Our starting design is an antibody Fv that sits across the strands and adjoining loops of its target, the small ubiquitin-related modifier from Thalictroideae. Every structure and outcome here is a model's prediction, and none comes from an experiment.

The target sequence: MSTVSKRKRGEDSKETSMNHPNHVNLKVKGLDGTEVCYRVKRNLPLGQLLNTYCERQSLEFKTVAFLLNGKRIKERHTPAQLHMEDGDEIDAMLHQGGGGPEV

The starting design: VH: EVQLAESGGGLVQPGGSLRLSCAASGFTFSSYLMHWVRQVTGNGLEWVSTILGGGKIFYSDSVKGRFTVSRENAKNALFLQINGLRAGDTAVYYCARGGPKLLVISDLWGRGTLVTVSS VL: DIQMTQSPSSLSASLGDRVTITCRASQTIESYLNWYQQKPGKAPKLLIYGASTLQIGVPSRFSGSGSGTDFTLTISSLQPEDFATYYCQQTYGGLATTFGQGTRLEIK

The predicted pose of the binder on its target:
Amino acid sequence: MSTVSKRKRGEDSKETSMNHPNHVNLKVKGLDGTEVCYRVKRNLPLGQLLNTYCERQSLEFKTVAFLLNGKRIKERHTPAQLHMEDGDEIDAMLHQGGGGPEV
Amino acid sequence: EVQLAESGGGLVQPGGSLRLSCAASGFTFSSYLMHWVRQVTGNGLEWVSTILGGGKIFYSDSVKGRFTVSRENAKNALFLQINGLRAGDTAVYYCARGGPKLLVISDLWGRGTLVTVSS
Amino acid sequence: DIQMTQSPSSLSASLGDRVTITCRASQTIESYLNWYQQKPGKAPKLLIYGASTLQIGVPSRFSGSGSGTDFTLTISSLQPEDFATYYCQQTYGGLATTFGQGTRLEIK
């Protein structure tokens, strides 16, 4: 997985902004209006992206629901399976009410 | 006092339109997701749409293209424009508050407003 | 869509009875299940969220259990104000939530 927002520290090199058929540029948006952009392979699971987002935002992964067009997506889903296109938004929301007594 | 109040329901002919309103008071309206949920008489509840505080909108498949939700945060108001009405749209329409960051729970509902589509 | 099926559709019970209502999901929803109570002419009232957590202000005679696909709402000793219709709701699938068809609880 590659992220659009990730390059080596100290290098502000041009990200690979060209649309590559095997990659998709995605946005993850929090409810606070923050967004992080990622460039990922269409055929790889989103799990690394979703976990990376949680680490970056200091959120516990299991407390966050990730939504594409209002529907929950899971770590094993790939951009290809979800028919994702450049500029698609994943909404990150806190999800209370699941996971039993430690909610 | 924390409340929601719907208005704008009524009797309408098939193919007609109505604009529903929901007035909110007693909380920071702009911080909350807002839902429209409807209930057909004698049947269960159905989610209709959700609008985030920043204005991003989601619709159920049953209403996509016919219903438009909007909000005016400065006026603590939520709206639902319902067009192309069919008999199956006859229901009590509720506005409901979601959590400010929580996906799920409607802990505050209005009393509902009845929409009747005459045959 | 995740379908929610409640049993029974209606139930008659006497004051003081222990009442059990069930809800089954068409696929696992983990513990993302809510219970609502609705009296005639009123909006639904949230009772339980996350399968088993009581909403603030709900009497302790209400309890919820289950995970995966099978869930239960229990009223340990039925009171006059408990005669209502009860709905379950899954929120596992995101904003496109679905509700069970309801269980109407009547006085015997």
């Amino acid at each position: 997985m590659s992220t659009v927002s990730k390059r080596k520290r100290g290098e502000d090199s041009k990200e690979t902004s060209m649309n590559h058929p095997n990659h998709v540029n995605l946005k993850v948006k929090g409810l606070d209006g923050t967004e992080v952009c990622y460039r990922v392979k269409r055929n790889l699971p989103l799990g690394q992206l979703l976990n990376t987002y949680c680490e970056r935002q200091s959120l516990e992964f299991k407390t966050v629901a990730f939504l594409l067009n209002g529907k929950r997506i899971k770590e094993r889903h790939t951009p290809a399976q979800l028919h994702m296109e450049d500029g698609d938004e994943i909404d990150a929301m806190l999800h209370q009410g699941g996971g039993g007594p430690e909610v | 006092e924390v409340q929601l109040a719907e208005s704008g329901g009524g009797l309408v002919q098939p193919g007609g339109s109505l604009r529903l309103s929901c007035a909110a008071s007693g909380f920071t309206f702009s911080s909350y997701l807002m839902h429209w949920v409807r209930q057909v008489t004698g049947n269960g509840l159905e989610w209709v749409s959700t609008i985030l505080g920043g204005g991003k909108i989601f619709y159920s498949d049953s209403v996509k293209g016919r219903f438009t939700v909007s909000r005016e945060n400065a006026k603590n108001a939520l709206f639902l424009q319902i067009n192309g009405l069919r008999a199956g749209d006859t229901a009590v329409y509720y506005c409901a508050r979601g959590g400010p960051k929580l996906l799920v729970i409607s802990d505050l509902w209005g009393r509902g407003t009845l929409v009747t589509v005459s045959s | 869509d995740i379908q929610m099926t409640q049993s029974p559709s209606s139930l008659s019970a006497s004051l003081g009875d222990r009442v059990t209502i069930t809800c089954r999901a068409s696929q696992t929803i983990e513990s993302y299940l809510n219970w609502y109570q609705q009296k005639p002419g009123k909006a639904p009232k949230l009772l339980i969220y996350g399968a088993s957590t009581l909403q603030i202000g709900v009497p302790s005679r209400f309890s919820g259990s289950g995970s995966g696909t099978d869930f239960t709402l229990t009223i340990s000793s039925l009171q006059p104000e408990d005669f209502a219709t009860y709905y379950c709701q899954q929120t596992y699938g995101g904003l496109a939530t679905t509700f069970g068809q309801g269980t109407r609880l009547e006085i015997k």

Numbering runs sequentially along each chain. In CDR-H3, heavy-chain L103 rests against target L67, M93 and H95. In CDR-H2, heavy-chain K56 forms salt bridges with target E89 and D91, while heavy-chain F58 covers target N69 and G70. The light chain lies mainly along the target loop from G70 to K74. Each round alters the best design so far, which we call the parent.

We begin with light-chain T91->V and G93->L, where the original residues make backbone hydrogen bonds to target H95 and R72, respectively. The pair is predicted to impair binding, so the parent stays. The pose shifts and both bonds disappear. Perhaps leucine crowds a turn that suits glycine, though the valine could also be responsible.

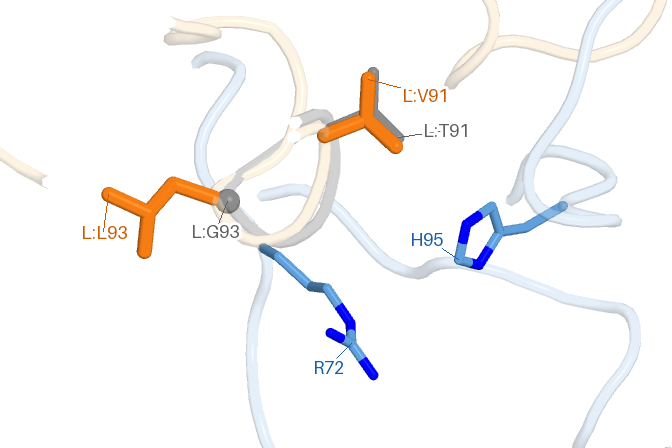
Light-chain T91->V and G93->L near target R72 and H95, with old side chains in gray, new ones in orange and target residues in blue. These views use one predicted model apiece and draw its polar contacts as dashes; only those that persist from model to model count as bonds in the text.

Round two tries light-chain S31->N in CDR-L1, where serine only grazes target G98 and G99. The substitution is predicted to be tolerated, with no gain, and is not kept. Asparagine hydrogen-bonds to the backbone of target G97, but a bond to this probably mobile, glycine-rich tail may be worth little.

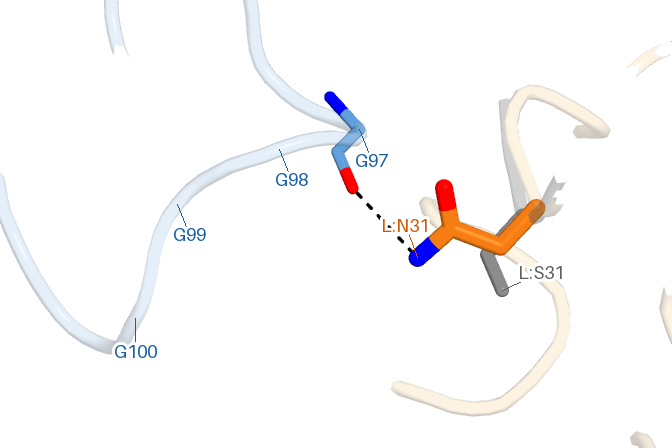
Light-chain S31->N beside target G97, G98, G99 and G100.

Next comes light-chain A96->H in CDR-L3, replacing an alanine that hardly reaches target G70. This ranks higher and becomes the parent. Histidine lies against target G70 and K71 and hydrogen-bonds to the backbone of N69, although light-chain Y32 loses its bond to target R72. The larger side chain plausibly fills space beside the loop that alanine leaves empty.

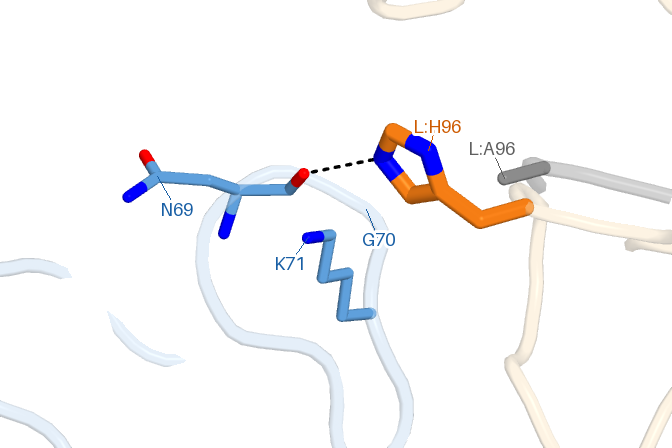
Light-chain A96->H with target N69, G70 and K71.

Round four combines heavy-chain K101->L and S106->D in CDR-H3. The lysine leans on target L94, and the serine has no lasting contact. We get a predicted gain, and both are carried forward. In a shifted pose, heavy-chain L52 reaches target L31, yet the new leucine merely brushes target H95 and the aspartate finds no partner. The contacts offer little explanation; reducing the loop's positive charge may help.

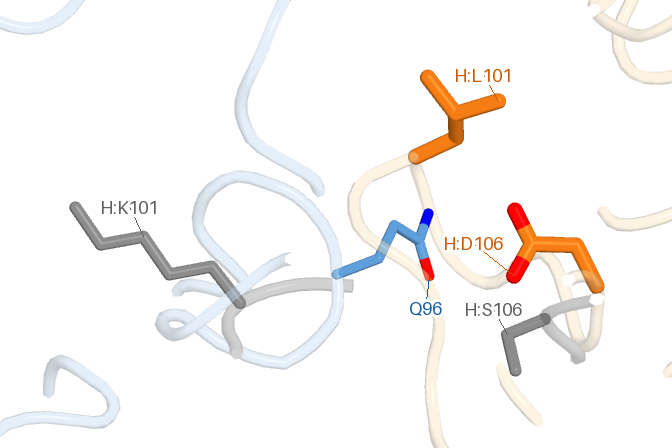
Heavy-chain K101->L and S106->D near target Q96, with the old binder laid onto the new pose.

Now take light-chain T91->D and G94->S. In this parent, the threonine makes a backbone hydrogen bond to target R72, and the glycine skims target L67, G70 and R72. The predicted loss is large, and both are dropped. No reliable pose emerges, so we can only speculate that a partly buried charge or the lost glycine disturbs CDR-L3.

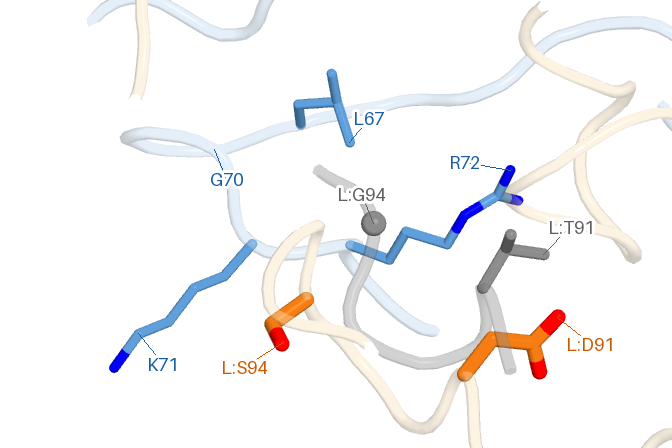
Light-chain T91->D and G94->S with target L67, G70, K71 and R72.

Round six makes heavy-chain F58->N, replacing the ring that covers target N69 and G70. The design ranks far lower and is set aside. Asparagine scarcely meets those residues, the pose shifts, and heavy-chain L52 leaves target L31. Glycine exposes the target's backbone, which a broad, flat ring probably covers better than a small amide.

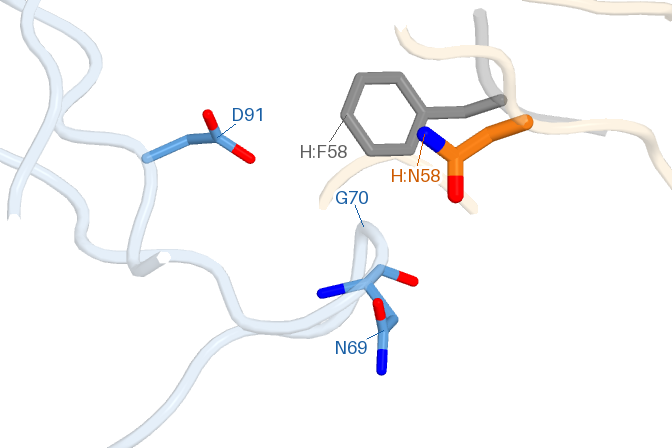
Heavy-chain F58->N beside target N69, G70 and D91.

In round seven we have heavy-chain L33->Y in CDR-H1 and G99->E in CDR-H3. The leucine has no consistent target contact, and the glycine grazes target Q96. This variant is predicted to bind much more weakly, so the parent stands. Tyrosine reaches target M93 in an altered pose, while glutamate finds no partner. Added bulk or an unpaired charge could outweigh the new contact.

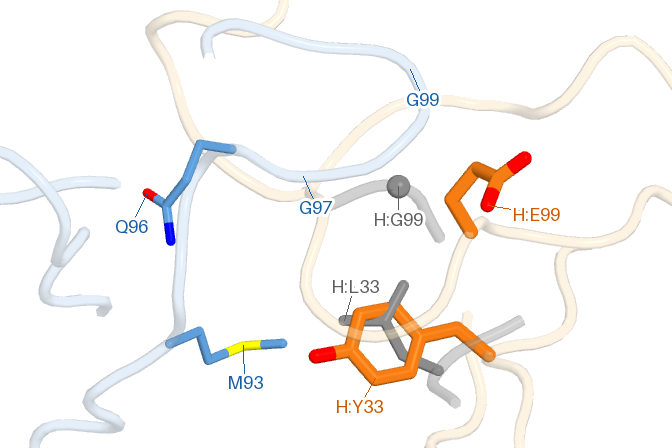
Heavy-chain L33->Y and G99->E with target M93, Q96, G97 and G99.

Round eight pairs heavy-chain R97->L, at the base of CDR-H3, with light-chain H96->Y. The arginine makes no stable target contact; the histidine rests on target G70 and K71. The pair ranks lower and is discarded. Tyrosine preserves that packing and leucine meets target P101, but the pose moves, separating heavy-chain L102 from target Q96 and heavy-chain L103 from target L67. The arginine may support its loop's shape, though we cannot separate the two effects.

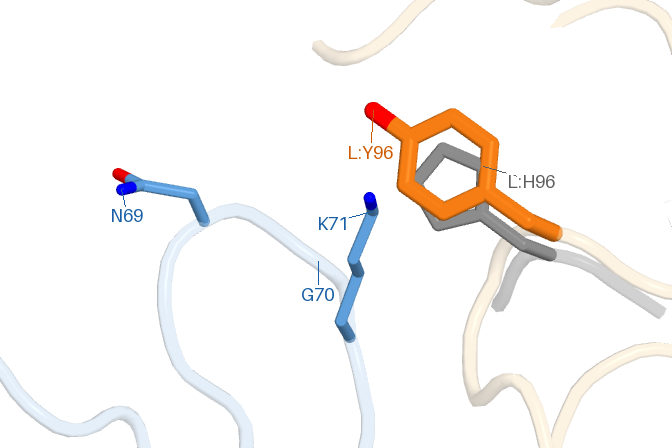
Light-chain H96->Y with target N69, G70 and K71.

We turn to heavy-chain L33->S and L52->R. The first leucine lacks a steady partner, while the second, in CDR-H2, sits on target L31 and M93. Together they are predicted to be very damaging, and neither is kept. Arginine retains target M93 and forms a salt bridge with D91 but gives up L31, and serine bonds to target E102. Light-chain Y92 also loses its bonds to target R72 and R76. The new polar contacts apparently fail to repay these losses.

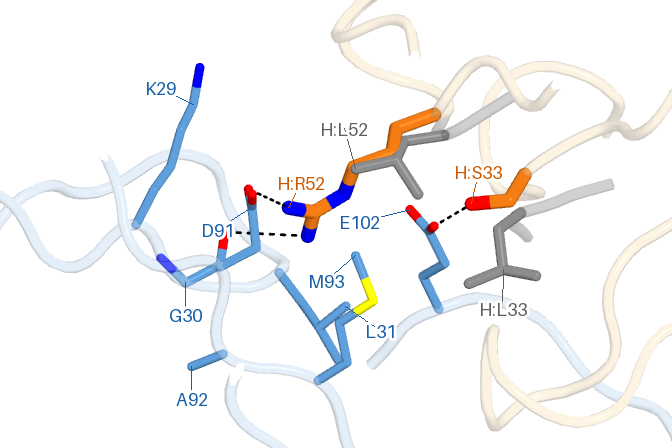
Heavy-chain L33->S and L52->R amid target residues including L31, D91, M93 and E102.

Round ten brings heavy-chain P100->G and light-chain Y92->D. The proline lightly touches target H95, Q96 and G100; the tyrosine hydrogen-bonds to target R76 and, through the backbone, to R72. The result is a predicted loss, leaving the parent in place. Glycine gains a backbone bond with target Q96, and aspartate trades the R76 bond for a salt bridge with target K74. A floppier CDR-H3 or the missing aromatic ring may cost more than these contacts return.

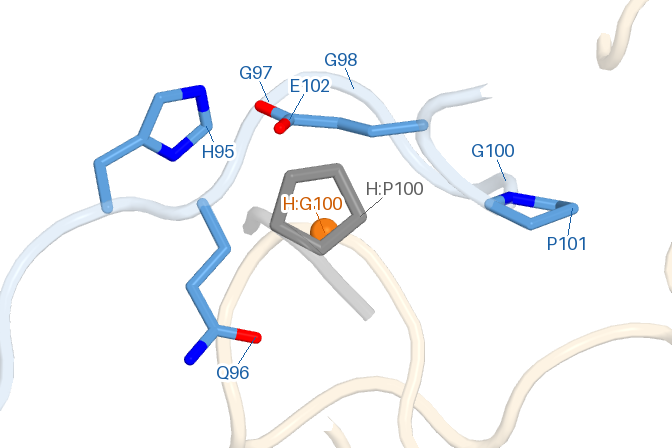
Heavy-chain P100->G along the target's tail, including H95, Q96 and G100.

Round eleven introduces heavy-chain G54->Y in CDR-H2 and L102->Q in CDR-H3. The glycine has no persistent contact, and the leucine lies against target Q96. The pair is predicted to improve binding and becomes the parent. As the pose adjusts, tyrosine spreads over target K29, L31, D32 and G33. Glutamine meets target L31 and L94 and hydrogen-bonds to the L94 backbone. Fuller coverage around target L31 is a likely reason, though neither substitution can take the credit alone.

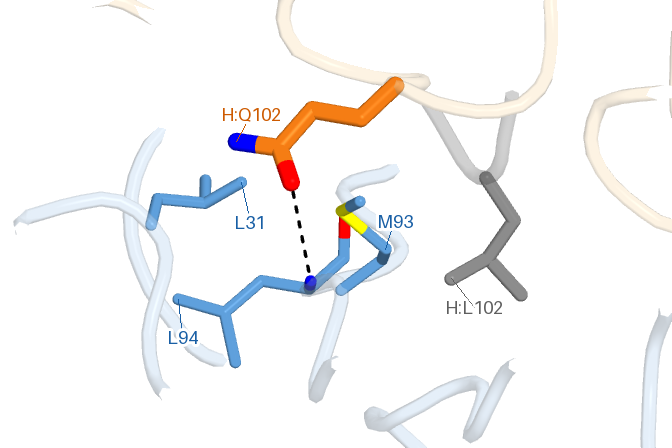
Heavy-chain L102->Q near target L31, M93 and L94, with the old binder laid onto the new pose.

Next, heavy-chain L52->F replaces the leucine touching target L31 and M93. It ranks about level, and leucine stays. In a shifted pose, phenylalanine contacts target L31 and D91, while heavy-chain L33 takes over target M93. The packing seems to be redistributed without net benefit.

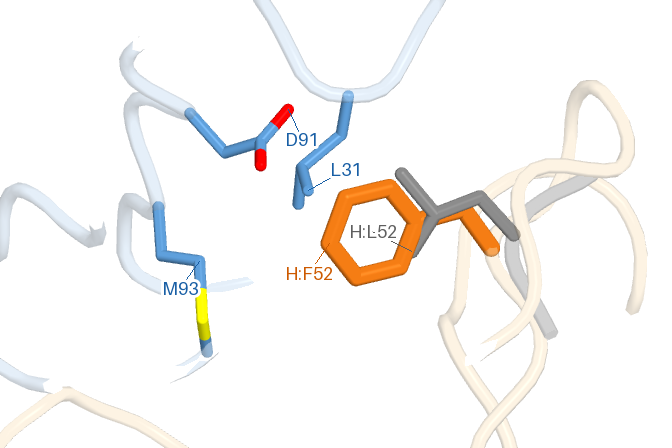
Heavy-chain L52->F with target L31, D91 and M93.

Round thirteen tries light-chain H96->T, removing the ring that lies on target G70 and K71 and bonds to N69. Predicted binding is essentially unchanged, and we keep histidine. Threonine still touches target K71, and backbone bonds appear elsewhere, including one between light-chain G93 and target R72. These may compensate, which suggests that histidine's own hydrogen bond is dispensable.

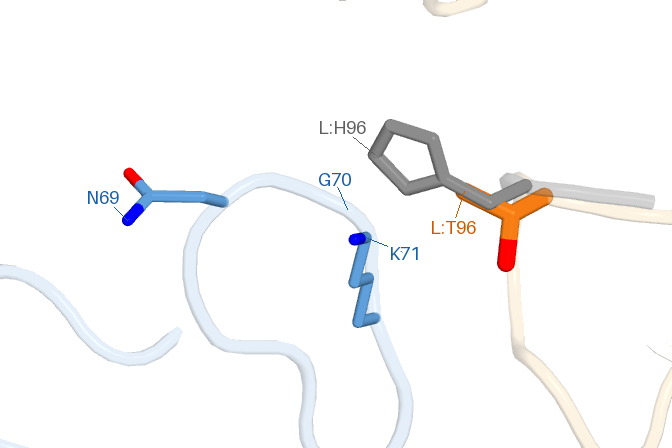
Light-chain H96->T beside target N69, G70 and K71.

In round fourteen, heavy-chain L101->G removes a side chain that now rests on target H95 and Q96. This is predicted to be neutral, and the parent is retained. Glycine forms backbone hydrogen bonds with target L94 and H95, which plausibly offset the lost packing.

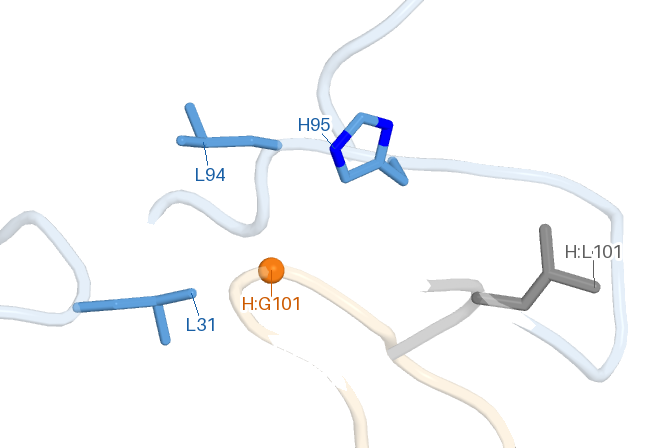
Heavy-chain L101->G near target L31, L94 and H95, with the old binder laid onto the new pose.

Round fifteen makes light-chain G93->A and G94->T. Both glycines skim target G70 and R72, with the first also near K71 and the second near L67. The design is predicted to bind far more weakly and is not kept. Alanine adds no contact, while threonine touches target L67 and bonds to the R72 backbone; heavy-chain L101 loses target H95. Those changes hardly explain so large a drop, but CDR-L3 may need a backbone shape that glycine adopts most easily.

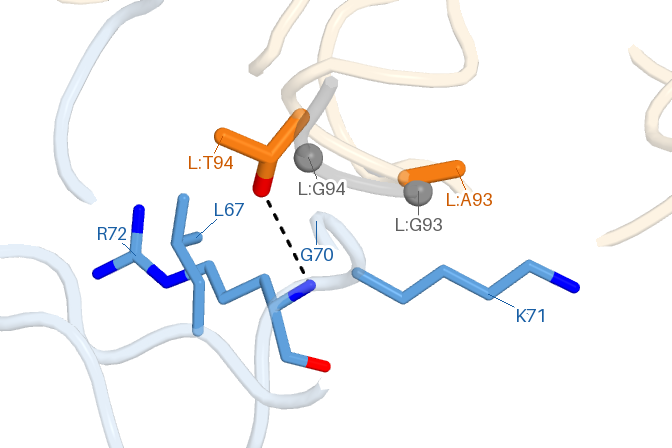
Light-chain G93->A and G94->T with target L67, G70, K71 and R72.

The best design overall is therefore the one from round eleven, carrying light-chain A96->H and heavy-chain G54->Y, K101->L, L102->Q and S106->D. It ranks far higher than the start, and its interface is predicted with confidence.

Its sequence: VH: EVQLAESGGGLVQPGGSLRLSCAASGFTFSSYLMHWVRQVTGNGLEWVSTILGYGKIFYSDSVKGRFTVSRENAKNALFLQINGLRAGDTAVYYCARGGPLQLVIDDLWGRGTLVTVSS VL: DIQMTQSPSSLSASLGDRVTITCRASQTIESYLNWYQQKPGKAPKLLIYGASTLQIGVPSRFSGSGSGTDFTLTISSLQPEDFATYYCQQTYGGLHTTFGQGTRLEIK

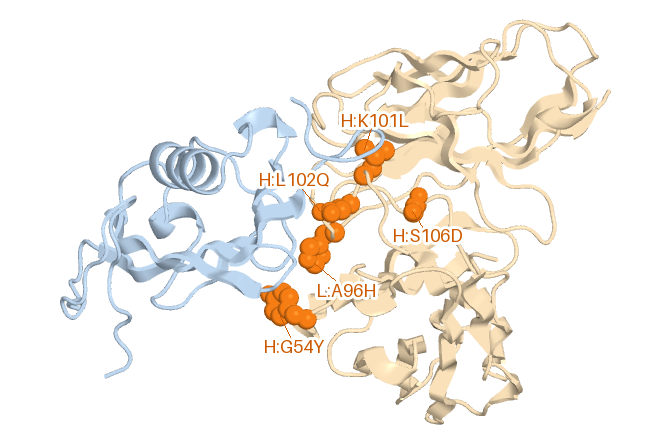
The whole final complex, with the target pale blue, the binder pale orange and side chains that differ from the start as orange spheres.

So what does this target want? Along its loop from N69 to K71, the predictions favor an aromatic ring at heavy-chain 58 and more than alanine at light-chain 96, where histidine and threonine both serve. Around target L31, they favor leucine or phenylalanine at heavy-chain 52, plus heavy-chain Y54 and Q102 as a pair. Heavy-chain 101 accepts leucine or glycine alongside D106.

The modelled interface also rests on residues these rounds never vary. Heavy-chain L103 and light-chain L95 give hydrophobic cover to target L67, heavy-chain K56 pairs with target E89 and D91, and light-chain E30 pairs with target K74.

The predictions argue against a small amide at heavy-chain 58. From paired substitutions only, they also discourage replacing light-chain T91 through G94, altering heavy-chain L33, R97, G99 or P100, and putting a charge at heavy-chain 52. Overall, they favor broad packing and preserved loop shapes over an extra hydrogen bond or salt bridge.